# Reading a Greasy Strand Surface with a Charged Rim

A binder for this target has to solve two problems with one small surface. The middle of the site is greasy and wants close-fitting, nonpolar side chains. The edge is dotted with charges, mostly acidic, which reward a well-placed opposite charge and penalize a careless one.

The target is a DUF1934 domain-containing protein from Eubacteriales, and the sequence shown may be one domain of it. The binder is a 71-residue minibinder built from three helices. Every structure and every outcome described here is computed; none has been measured in a laboratory.

Target sequence: MTKDVMIRIKGLQYAEGQEADTTDLMLPGQYFERDGLNFVKYDEIMEEDGEKIRNLLKFNDRQFTVIRRGSMESTMTFEKGKKHRSLYRTPFGNLEIGTFATRLLILKSDEKIRIEADYDLELNGSHAAENRIAITIQSVKKA

Starting binder sequence: PSVEEVYRLGEIAPPIPYKDPMIFRALVSYLRQQYEKFKKESDNEEEIEEFKEVVEYAERLYREMERRRRR

Co-folded model of the target and the binder:
Amino acid sequence: MTKDVMIRIKGLQYAEGQEADTTDLMLPGQYFERDGLNFVKYDEIMEEDGEKIRNLLKFNDRQFTVIRRGSMESTMTFEKGKKHRSLYRTPFGNLEIGTFATRLLILKSDEKIRIEADYDLELNGSHAAENRIAITIQSVKKA
Amino acid sequence: PSVEEVYRLGEIAPPIPYKDPMIFRALVSYLRQQYEKFKKESDNEEEIEEFKEVVEYAERLYREMERRRRR
Repeated sequence: MTKDVMIRIKGLQYAEGQEADTTDLMLPGQYFERDGLNFVKYDEIMEEDGEKIRNLLKFNDRQFTVIRRGSMESTMTFEKGKKHRSLYRTPFGNLEIGTFATRLLILKSDEKIRIEADYDLELNGSHAAENRIAITIQSVKKA
Repeated sequence: PSVEEVYRLGEIAPPIPYKDPMIFRALVSYLRQQYEKFKKESDNEEEIEEFKEVVEYAERLYREMERRRRR
């Protein structure tokens, strides 16, 4: 894997009472390894106010964590067959966000990493959405 | 807890991920589910209407968020 990478993120969400929602993003980022773990960092720029959300992906062959910092701060961990929870405060009350991954695939080659996850999203213990996410991390070769 | 208590405690809490469109979309679905349960279990029409207004506000905010994020 090169240090400079291109990242493609595809998402699909089903939530009751709403049409299926899709996401398709392509962003530059950086890959590095540390202490036997894989890391990918990339920035998102919010269109409305130009605020930057810094993303750090941390993973091995069994666990995938998304760490977001900036105007939006969260940590979401995906591990097949395990529920992970975080507690947040909102103007709508306290919000416990739970994720339960039913499928997690992490494939790494010399130039490409593929991460796929199917997970249930729970809010305050109640099912709220079903998600599928696919991330491709591609080495950037210099001409 | 009251709306005022939520805002007061929110001054101390870390930033909230509900501004993430994926999370916020799920929050709207959750609020609709909670509203339907509350409507069935309560006989207080004023409280039912107040809850409905919260749901409608969240729905409008989500639609506005989606228009601004159009790709």

On the target, M72, M76, Y88, P91, F92, I97, L121 and L123 form most of the greasy ground. D21, E48, D49 and E51 supply negative charge nearby, and R68 is a positive exception. The binder's helix 2 lies across the strands, while helices 1 and 3 reach toward the edges. Each trial below is compared with the parent, meaning the best design so far.

## Trial 1: I16T and Y62R

I16T sits on helix 1 and Y62R on helix 3. Together they bring a large predicted gain, so both are carried forward. The binder's I16 packed against target T90; T16 instead hydrogen-bonds through its side chain to the backbone of S71 and E73. R62 adds a hydrogen bond to Q18, where Y62 made only slight contact. A small polar side chain probably suits the exposed backbone near position 16, but the two mutations are not separated.

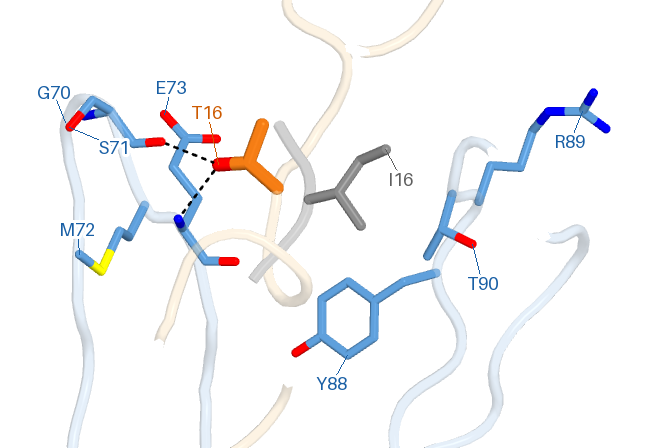
Close-up of I16T near target residues S71, E73 and T90, with the old side chain in gray, the new one in orange and the target in blue. Dashes in these pictures mark polar contacts in a single prediction; the text counts only contacts that most of the models share.

## Trial 2: Y30S, R62K and R68A

Y30S is on helix 2, and R62K and R68A are on helix 3. The trio is predicted to destabilize the complex severely, and the parent stays. In the parent, Y30 packs on target L123, N124 and S126 and hydrogen-bonds to N124, while the binder's R68 pairs with E48. The variant gives no trustworthy placement of the binder, so its new contacts cannot be read. Serine is much smaller than tyrosine, which may leave a gap, but three changes came at once.

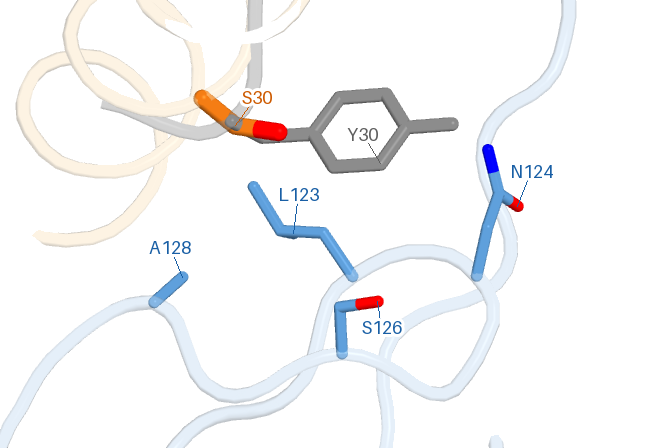
Close-up of Y30S near target residues L123, N124, S126 and A128.

## Trial 3: I23A and A26H

Both mutations are on helix 2, facing the strands. The pair underperforms the parent in silico by a wide margin and is dropped. I23 packs on target I97, and A26 rests on L121 and A128. I23A removes greasy bulk, while A26H puts a larger, more polar ring where a tiny side chain had fit. Either could plausibly disturb the helix's seat; the model no longer places the binder reliably, so the blame cannot be divided.

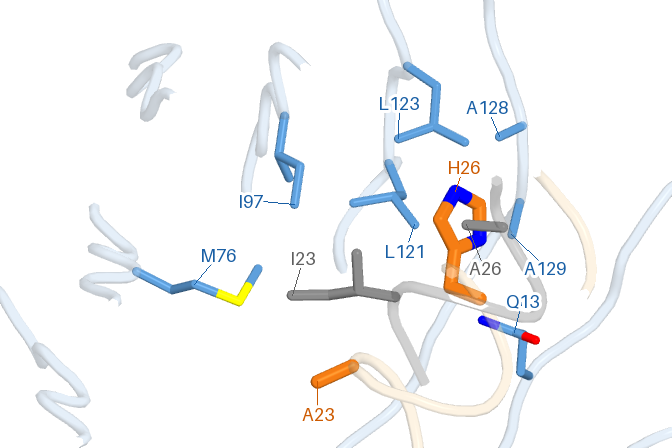
Close-up of A26H and I23A near target residues I97, L121, L123 and A128.

## Trial 4: T16L and Y30V

T16L is on helix 1 and Y30V on helix 2. The modelled interface deteriorates, and the parent keeps T16 and Y30. L16 loses the hydrogen bonds to the backbone of S71 and E73 and makes only glancing contacts. V30 still packs on L123 and S126 and reaches A128, but it gives up N124. Leucine cannot replace threonine's side-chain hydrogen bonds, a likely part of the cost, although Y30V may share it.

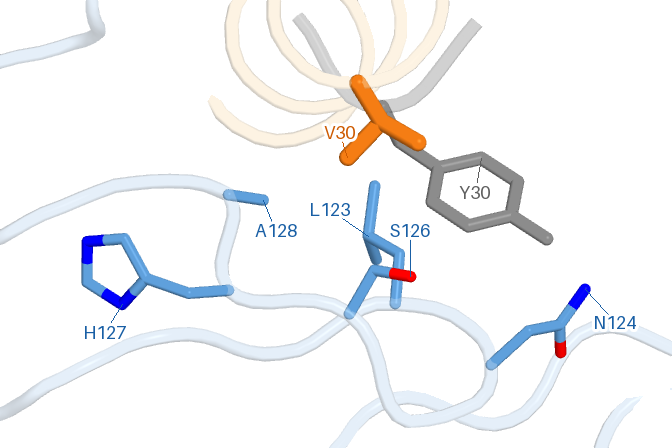
Close-up of Y30V near target residues L123, N124, S126 and A128.

## Trial 5: Y30S

Here Y30S is tested alone, at the same helix 2 position. It brings a large predicted loss, and Y30 remains in the parent. The tyrosine's packing on L123, N124 and S126, and its hydrogen bond to N124, have no readable replacement because the binder's pose becomes unreliable. Serine probably offers too little surface here. This mutation is enough to account for the failure in trial 2, though that does not clear the other two.

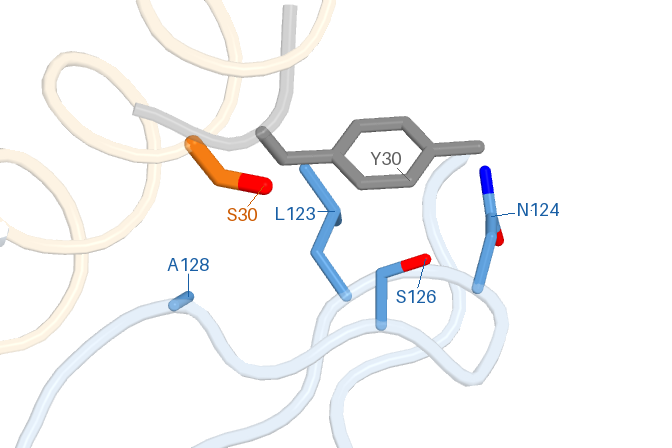
Close-up of Y30S alone near target residues L123, N124, S126 and A128.

## Trial 6: R71H

R71H changes the binder's last residue, in the loose tail after helix 3. The predicted effect is negligible, and the parent is kept. R71 packs on target E47 and forms a salt bridge with it; H71 has no lasting contact with the target. Losing a charge pair at no visible cost suggests that this one, at the chain's very end, contributes little.

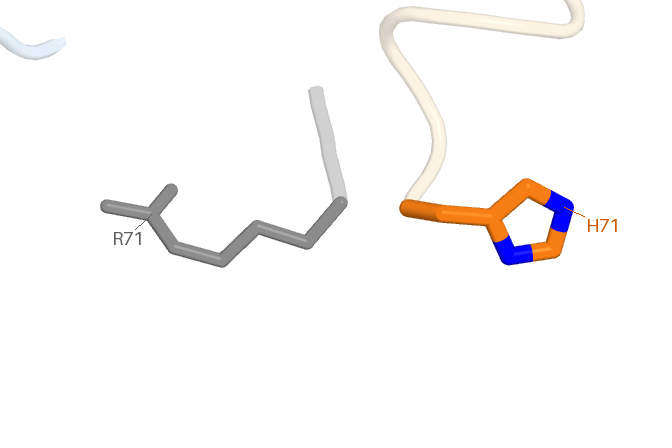
Close-up of R71H, with the old binder laid onto the new pose and no target residue near enough to be drawn.

## Trial 7: R32F

R32F is on helix 2, beside a target loop. The variant is predicted to perform about as well as its parent, so R32 stays. The arginine's side chain hydrogen-bonds to the backbone of G17 and packs against that residue, whereas F32 settles on nothing in particular. The contact with G17 therefore looks dispensable in this setting, and the phenylalanine finds no greasy partner to repay its size.

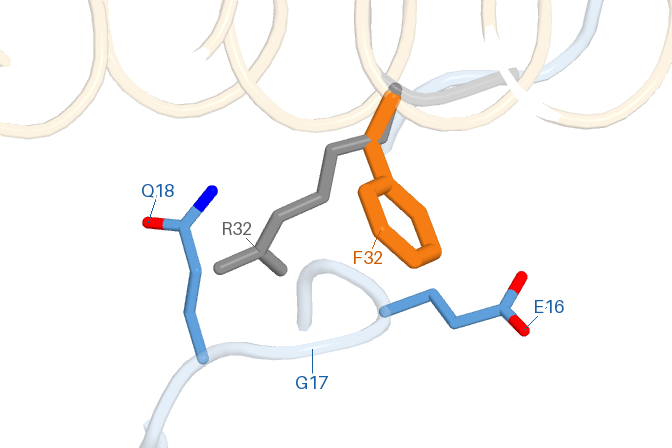
Close-up of R32F near target residues E16, G17 and Q18.

## Trial 8: R68E

R68E reverses a charge on the binder's helix 3. It is predicted to destabilize the complex, and the parent keeps R68. The arginine packs on target E48 and forms a salt bridge with it; E68 places a second negative charge nearby. Repulsion between the two acids is a likely reason for the loss. Contacts from the binder's P21 to M72 and from R25 to Q18 also disappear.

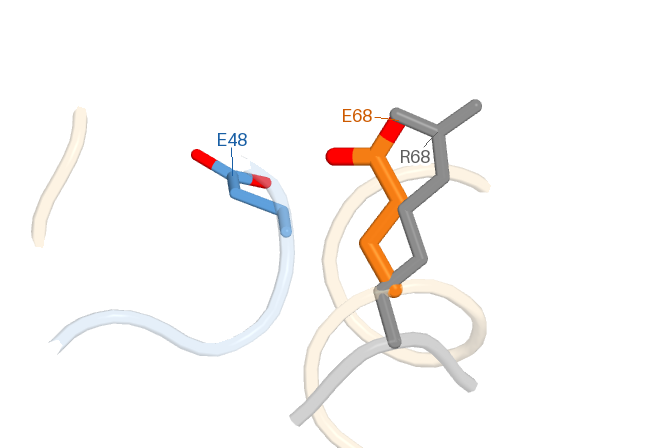
Close-up of R68E near target residue E48.

## Trial 9: L9M, Y18M and R32Q

L9M is on helix 1, Y18M in the loop between helices 1 and 2, and R32Q on helix 2. The combination underperforms in silico, and the parent is unchanged. M18 keeps its packing on T90 but exchanges P91 for F92. L9's slight touch on P91 vanishes, and Q32 loses the hydrogen bond to the backbone of G17. None of these shifts clearly explains the result, and the three mutations remain entangled.

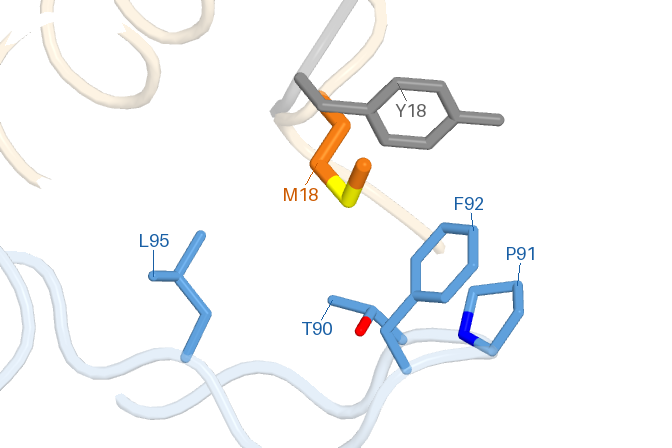
Close-up of Y18M near target residues T90, P91 and F92.

## Trial 10: L27F, L31F and R68K

L27F and L31F enlarge two greasy side chains on helix 2, while R68K keeps the positive charge on helix 3. The modelled interface deteriorates, so none is adopted. F27 holds on to L123 but loses F92, F31 loses F92 altogether, and K68 no longer reaches E48. Y30 also gives up its contacts with N124. Larger aromatic rings may fit poorly here, but R68K could contribute to the loss.

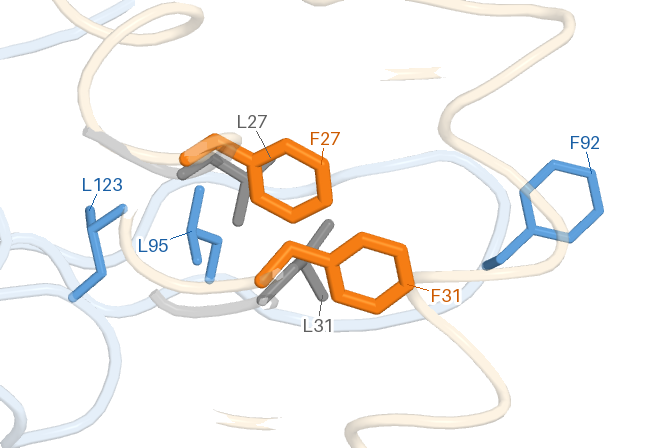
Close-up of L27F and L31F near target residues F92, L95 and L123.

## Trial 11: E11K, R62Y and R69K

E11K is on helix 1; R62Y, which restores the starting residue, and R69K are on helix 3. The trio outperforms the parent in silico by a wide margin, and all three are carried forward. K69 keeps the salt bridge with target D21 and adds a side-chain hydrogen bond to the backbone of T22. Y62 still packs on Q18, and K11 just grazes F92. The whole pose shifts, bringing the binder's K19 to M46 and D49. Positive charge near acidic residues may help, but no single mutation can claim the gain.

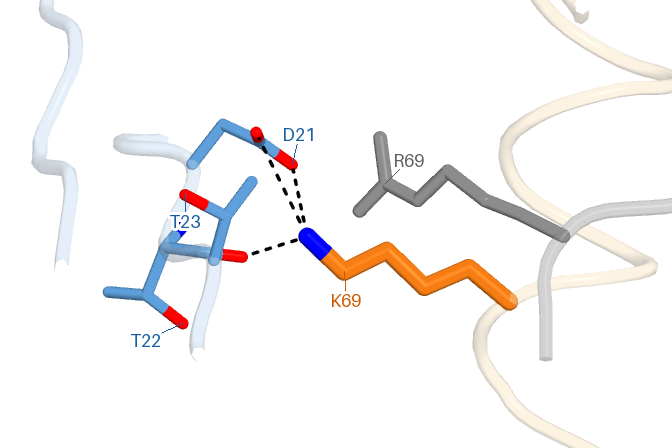
Close-up of R69K near target residues D21, T22 and T23, with the old binder laid onto the new pose.

## Trial 12: P15L, S29A and Y30V

P15L is at the end of helix 1, with S29A and Y30V side by side on helix 2. Together they bring a predicted loss, and the parent stands. L15 packs on M72 and F92 just as P15 did. A29 cannot make S29's side-chain hydrogen bonds to the backbone of E16 and A128. V30 swaps N124 for A128. The lost polar contacts on helix 2 may matter, but the trial does not show which mutation costs most.

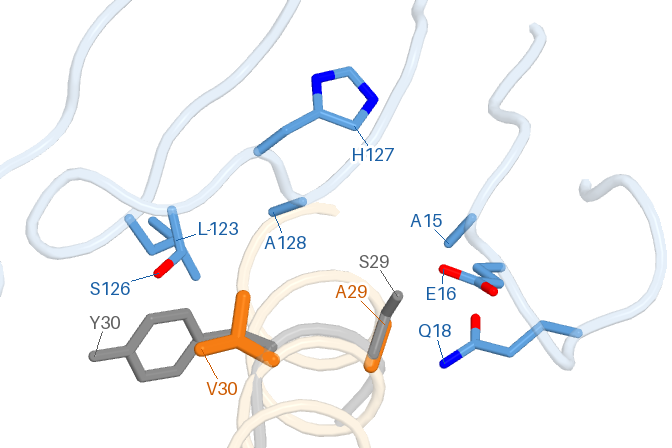
Close-up of Y30V and S29A near target residues E16, L123, S126 and A128.

## Trial 13: Y30V and M65Y

Y30V is on helix 2 and M65Y on helix 3. The pair is predicted to destabilize the complex strongly and is rejected. V30 again packs on L123, S126 and A128 without N124. Position 65 has no steady contact with the target before or after. Elsewhere, the binder's R25 loses its salt bridge with D21 while gaining hydrogen bonds to Q13. These changes do not fully explain so large a drop.

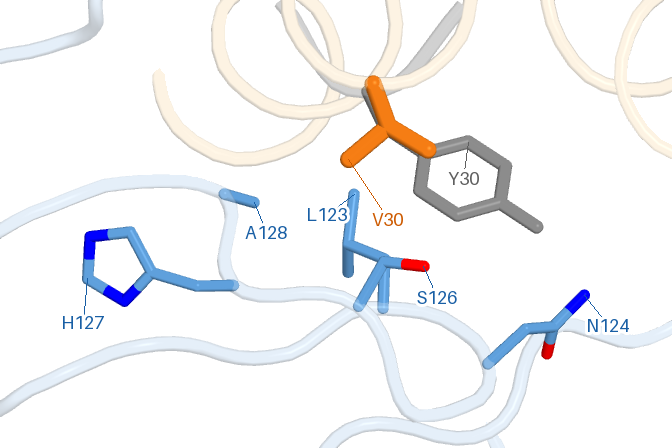
Close-up of Y30V near target residues L123, N124, S126 and A128.

## Trial 14: A26K

A26K is a single change on the strand-facing side of helix 2. It causes a large predicted loss, so the parent retains A26. The alanine packs on target L123. Lysine is long and charged, likely a poor match for such greasy surroundings, and the model no longer offers a dependable pose.

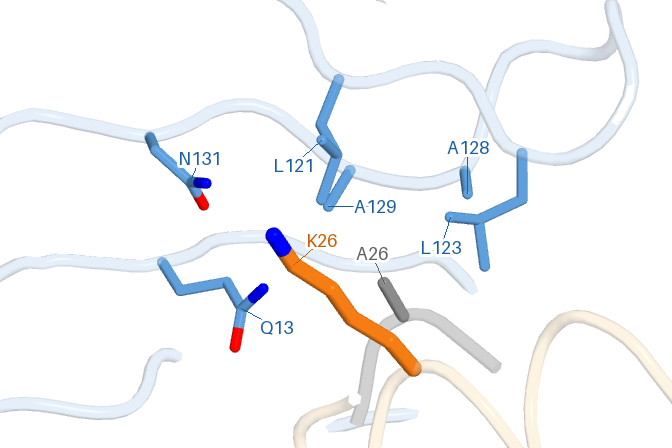
Close-up of A26K near target residues L121, L123 and A128, with the variant laid onto the earlier design's pose.

## Trial 15: P15L

This trial tests P15L alone, at the end of helix 1. The modelled interface improves, and L15 joins the parent. It keeps P15's packing on M72 and F92 and adds P91. Nearby, the binder's R8 now packs on F92 and hydrogen-bonds to its backbone, and K19 gains a salt bridge with E48. Leucine's greasy side chain probably suits this nonpolar cluster. S29 loses its hydrogen bond to the backbone of E16, evidently a tolerable price.

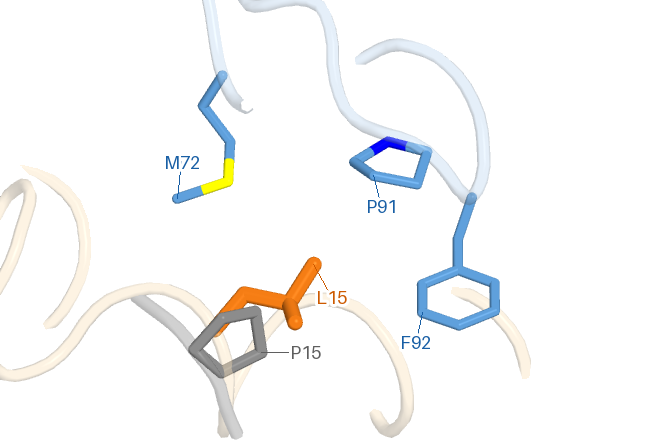
Close-up of P15L near target residues M72, P91 and F92.

## Trial 16: D20N

D20N replaces an acid with its neutral look-alike in the loop before helix 2. It underperforms the parent in silico, and D20 is retained. The aspartate forms a salt bridge with the target's R68 and also hydrogen-bonds to and packs on Y88. N20 only skims these residues. Losing the negative charge opposite R68 is a likely cause, though K19 also lets go of E48.

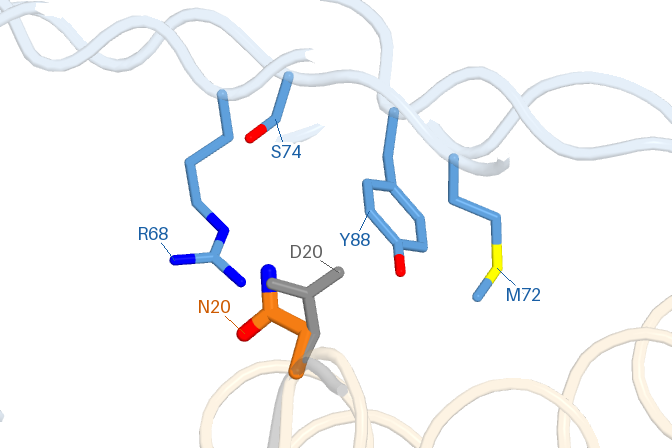
Close-up of D20N near target residues R68, S74 and Y88.

## Trial 17: E5Q and L27W

E5Q is on helix 1 and L27W on helix 2. The outcome is a large predicted loss, and neither is kept. W27 still packs on L123 and even adds L95, while Q5 loses a faint touch on N124. Meanwhile the binder's R8 drops its packing on F92 and its hydrogen bonds to the backbone of F92 and N94. Tryptophan's bulk may be awkward here, but with E5Q alongside, that remains unproven.

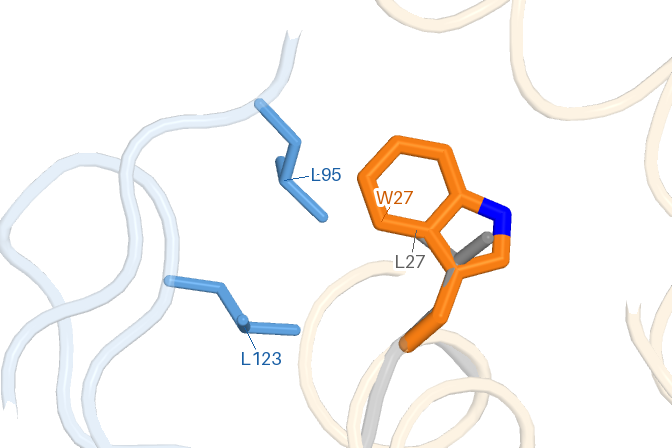
Close-up of L27W near target residues L95 and L123.

## Trial 18: Y30R

Y30R returns to the middle of helix 2, exchanging an aromatic ring for a charged chain. It is predicted to destabilize the complex severely, and Y30 stays. The tyrosine's packing on L123, N124 and S126 is not replaced by anything readable, since the binder's placement becomes uncertain. Arginine is large, so size alone does not satisfy this position; its charge probably sits badly beside L123.

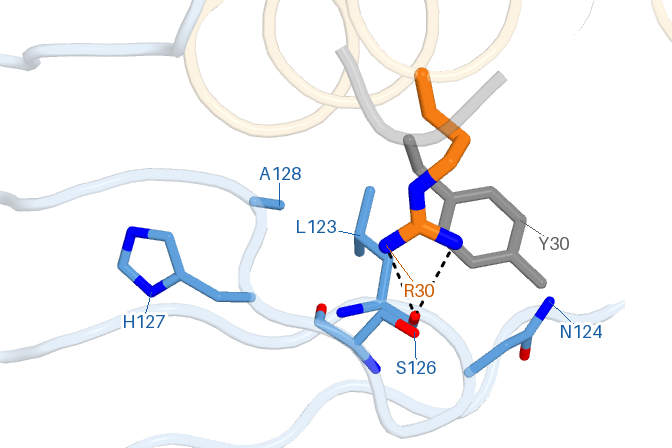
Close-up of Y30R near target residues L123, N124, S126 and A128.

## Trial 19: D20S

D20S puts a small, neutral side chain in the loop before helix 2. The result is a predicted loss, and the parent keeps D20. S20 preserves both the hydrogen bond to Y88 and the packing there, but not the salt bridge with the target's R68. As with D20N, the missing negative charge is the likeliest explanation. K19's salt bridge with E48 is lost here too.

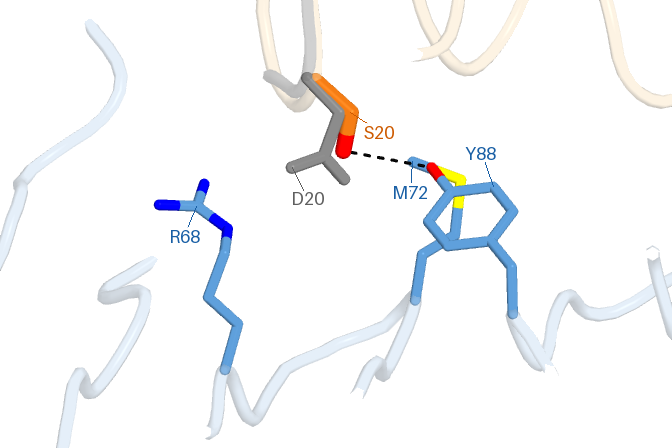
Close-up of D20S near target residues R68, M72 and Y88.

## The best design, and what this target wants

The best design is the one that emerged from trial 15. It differs from the start by E11K, P15L, I16T and R69K, with position 62 back to tyrosine, and its predicted gain over the start is large.

Best binder sequence: PSVEEVYRLGKIAPLTPYKDPMIFRALVSYLRQQYEKFKKESDNEEEIEEFKEVVEYAERLYREMERRKRR

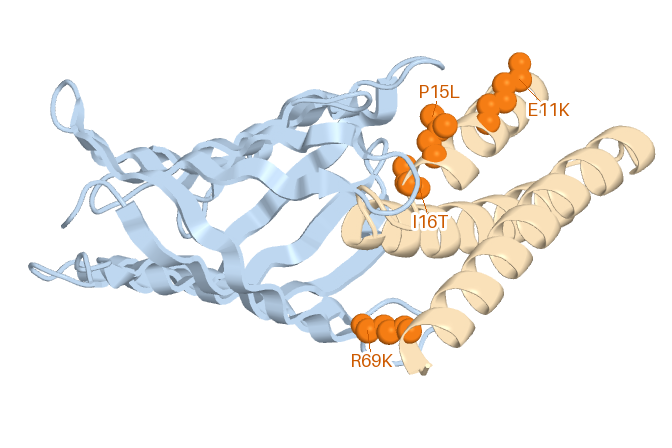
The whole complex, with the target in pale blue, the binder in pale orange and the side chains that differ from the start shown as orange spheres.

The predictions favor a helix 2 that fits snugly against the strands. Position 30 wants tyrosine, which covers L123, N124 and S126: serine and arginine each fail badly alone, and valine appears only in losing combinations. Position 26 wants something small and nonpolar. Lysine fails there alone, and histidine fails alongside I23A. Leucine at 27 is the safer choice, since phenylalanine and tryptophan both appear in losing sets, though neither was tested alone.

At the end of helix 1, leucine at 15 has the cleanest support, meeting M72, P91 and F92. Threonine at 16 arrives with a large gain and leucine there with a loss, but each came with a partner mutation.

Around the rim, charge should be matched residue by residue. The binder's D20 belongs opposite the target's R68, and both neutral replacements lose. K19 and K69 face acidic residues, although K69's own benefit was never isolated. An acid at the binder's position 68 is best avoided near E48. Position 62 stays open, since arginine and tyrosine each arrived within a gain.

Not every contact earns its place: replacing R71 or R32 alone changes little. The predictions favor protecting the greasy core and the D20 pairing first, then adjusting the edges.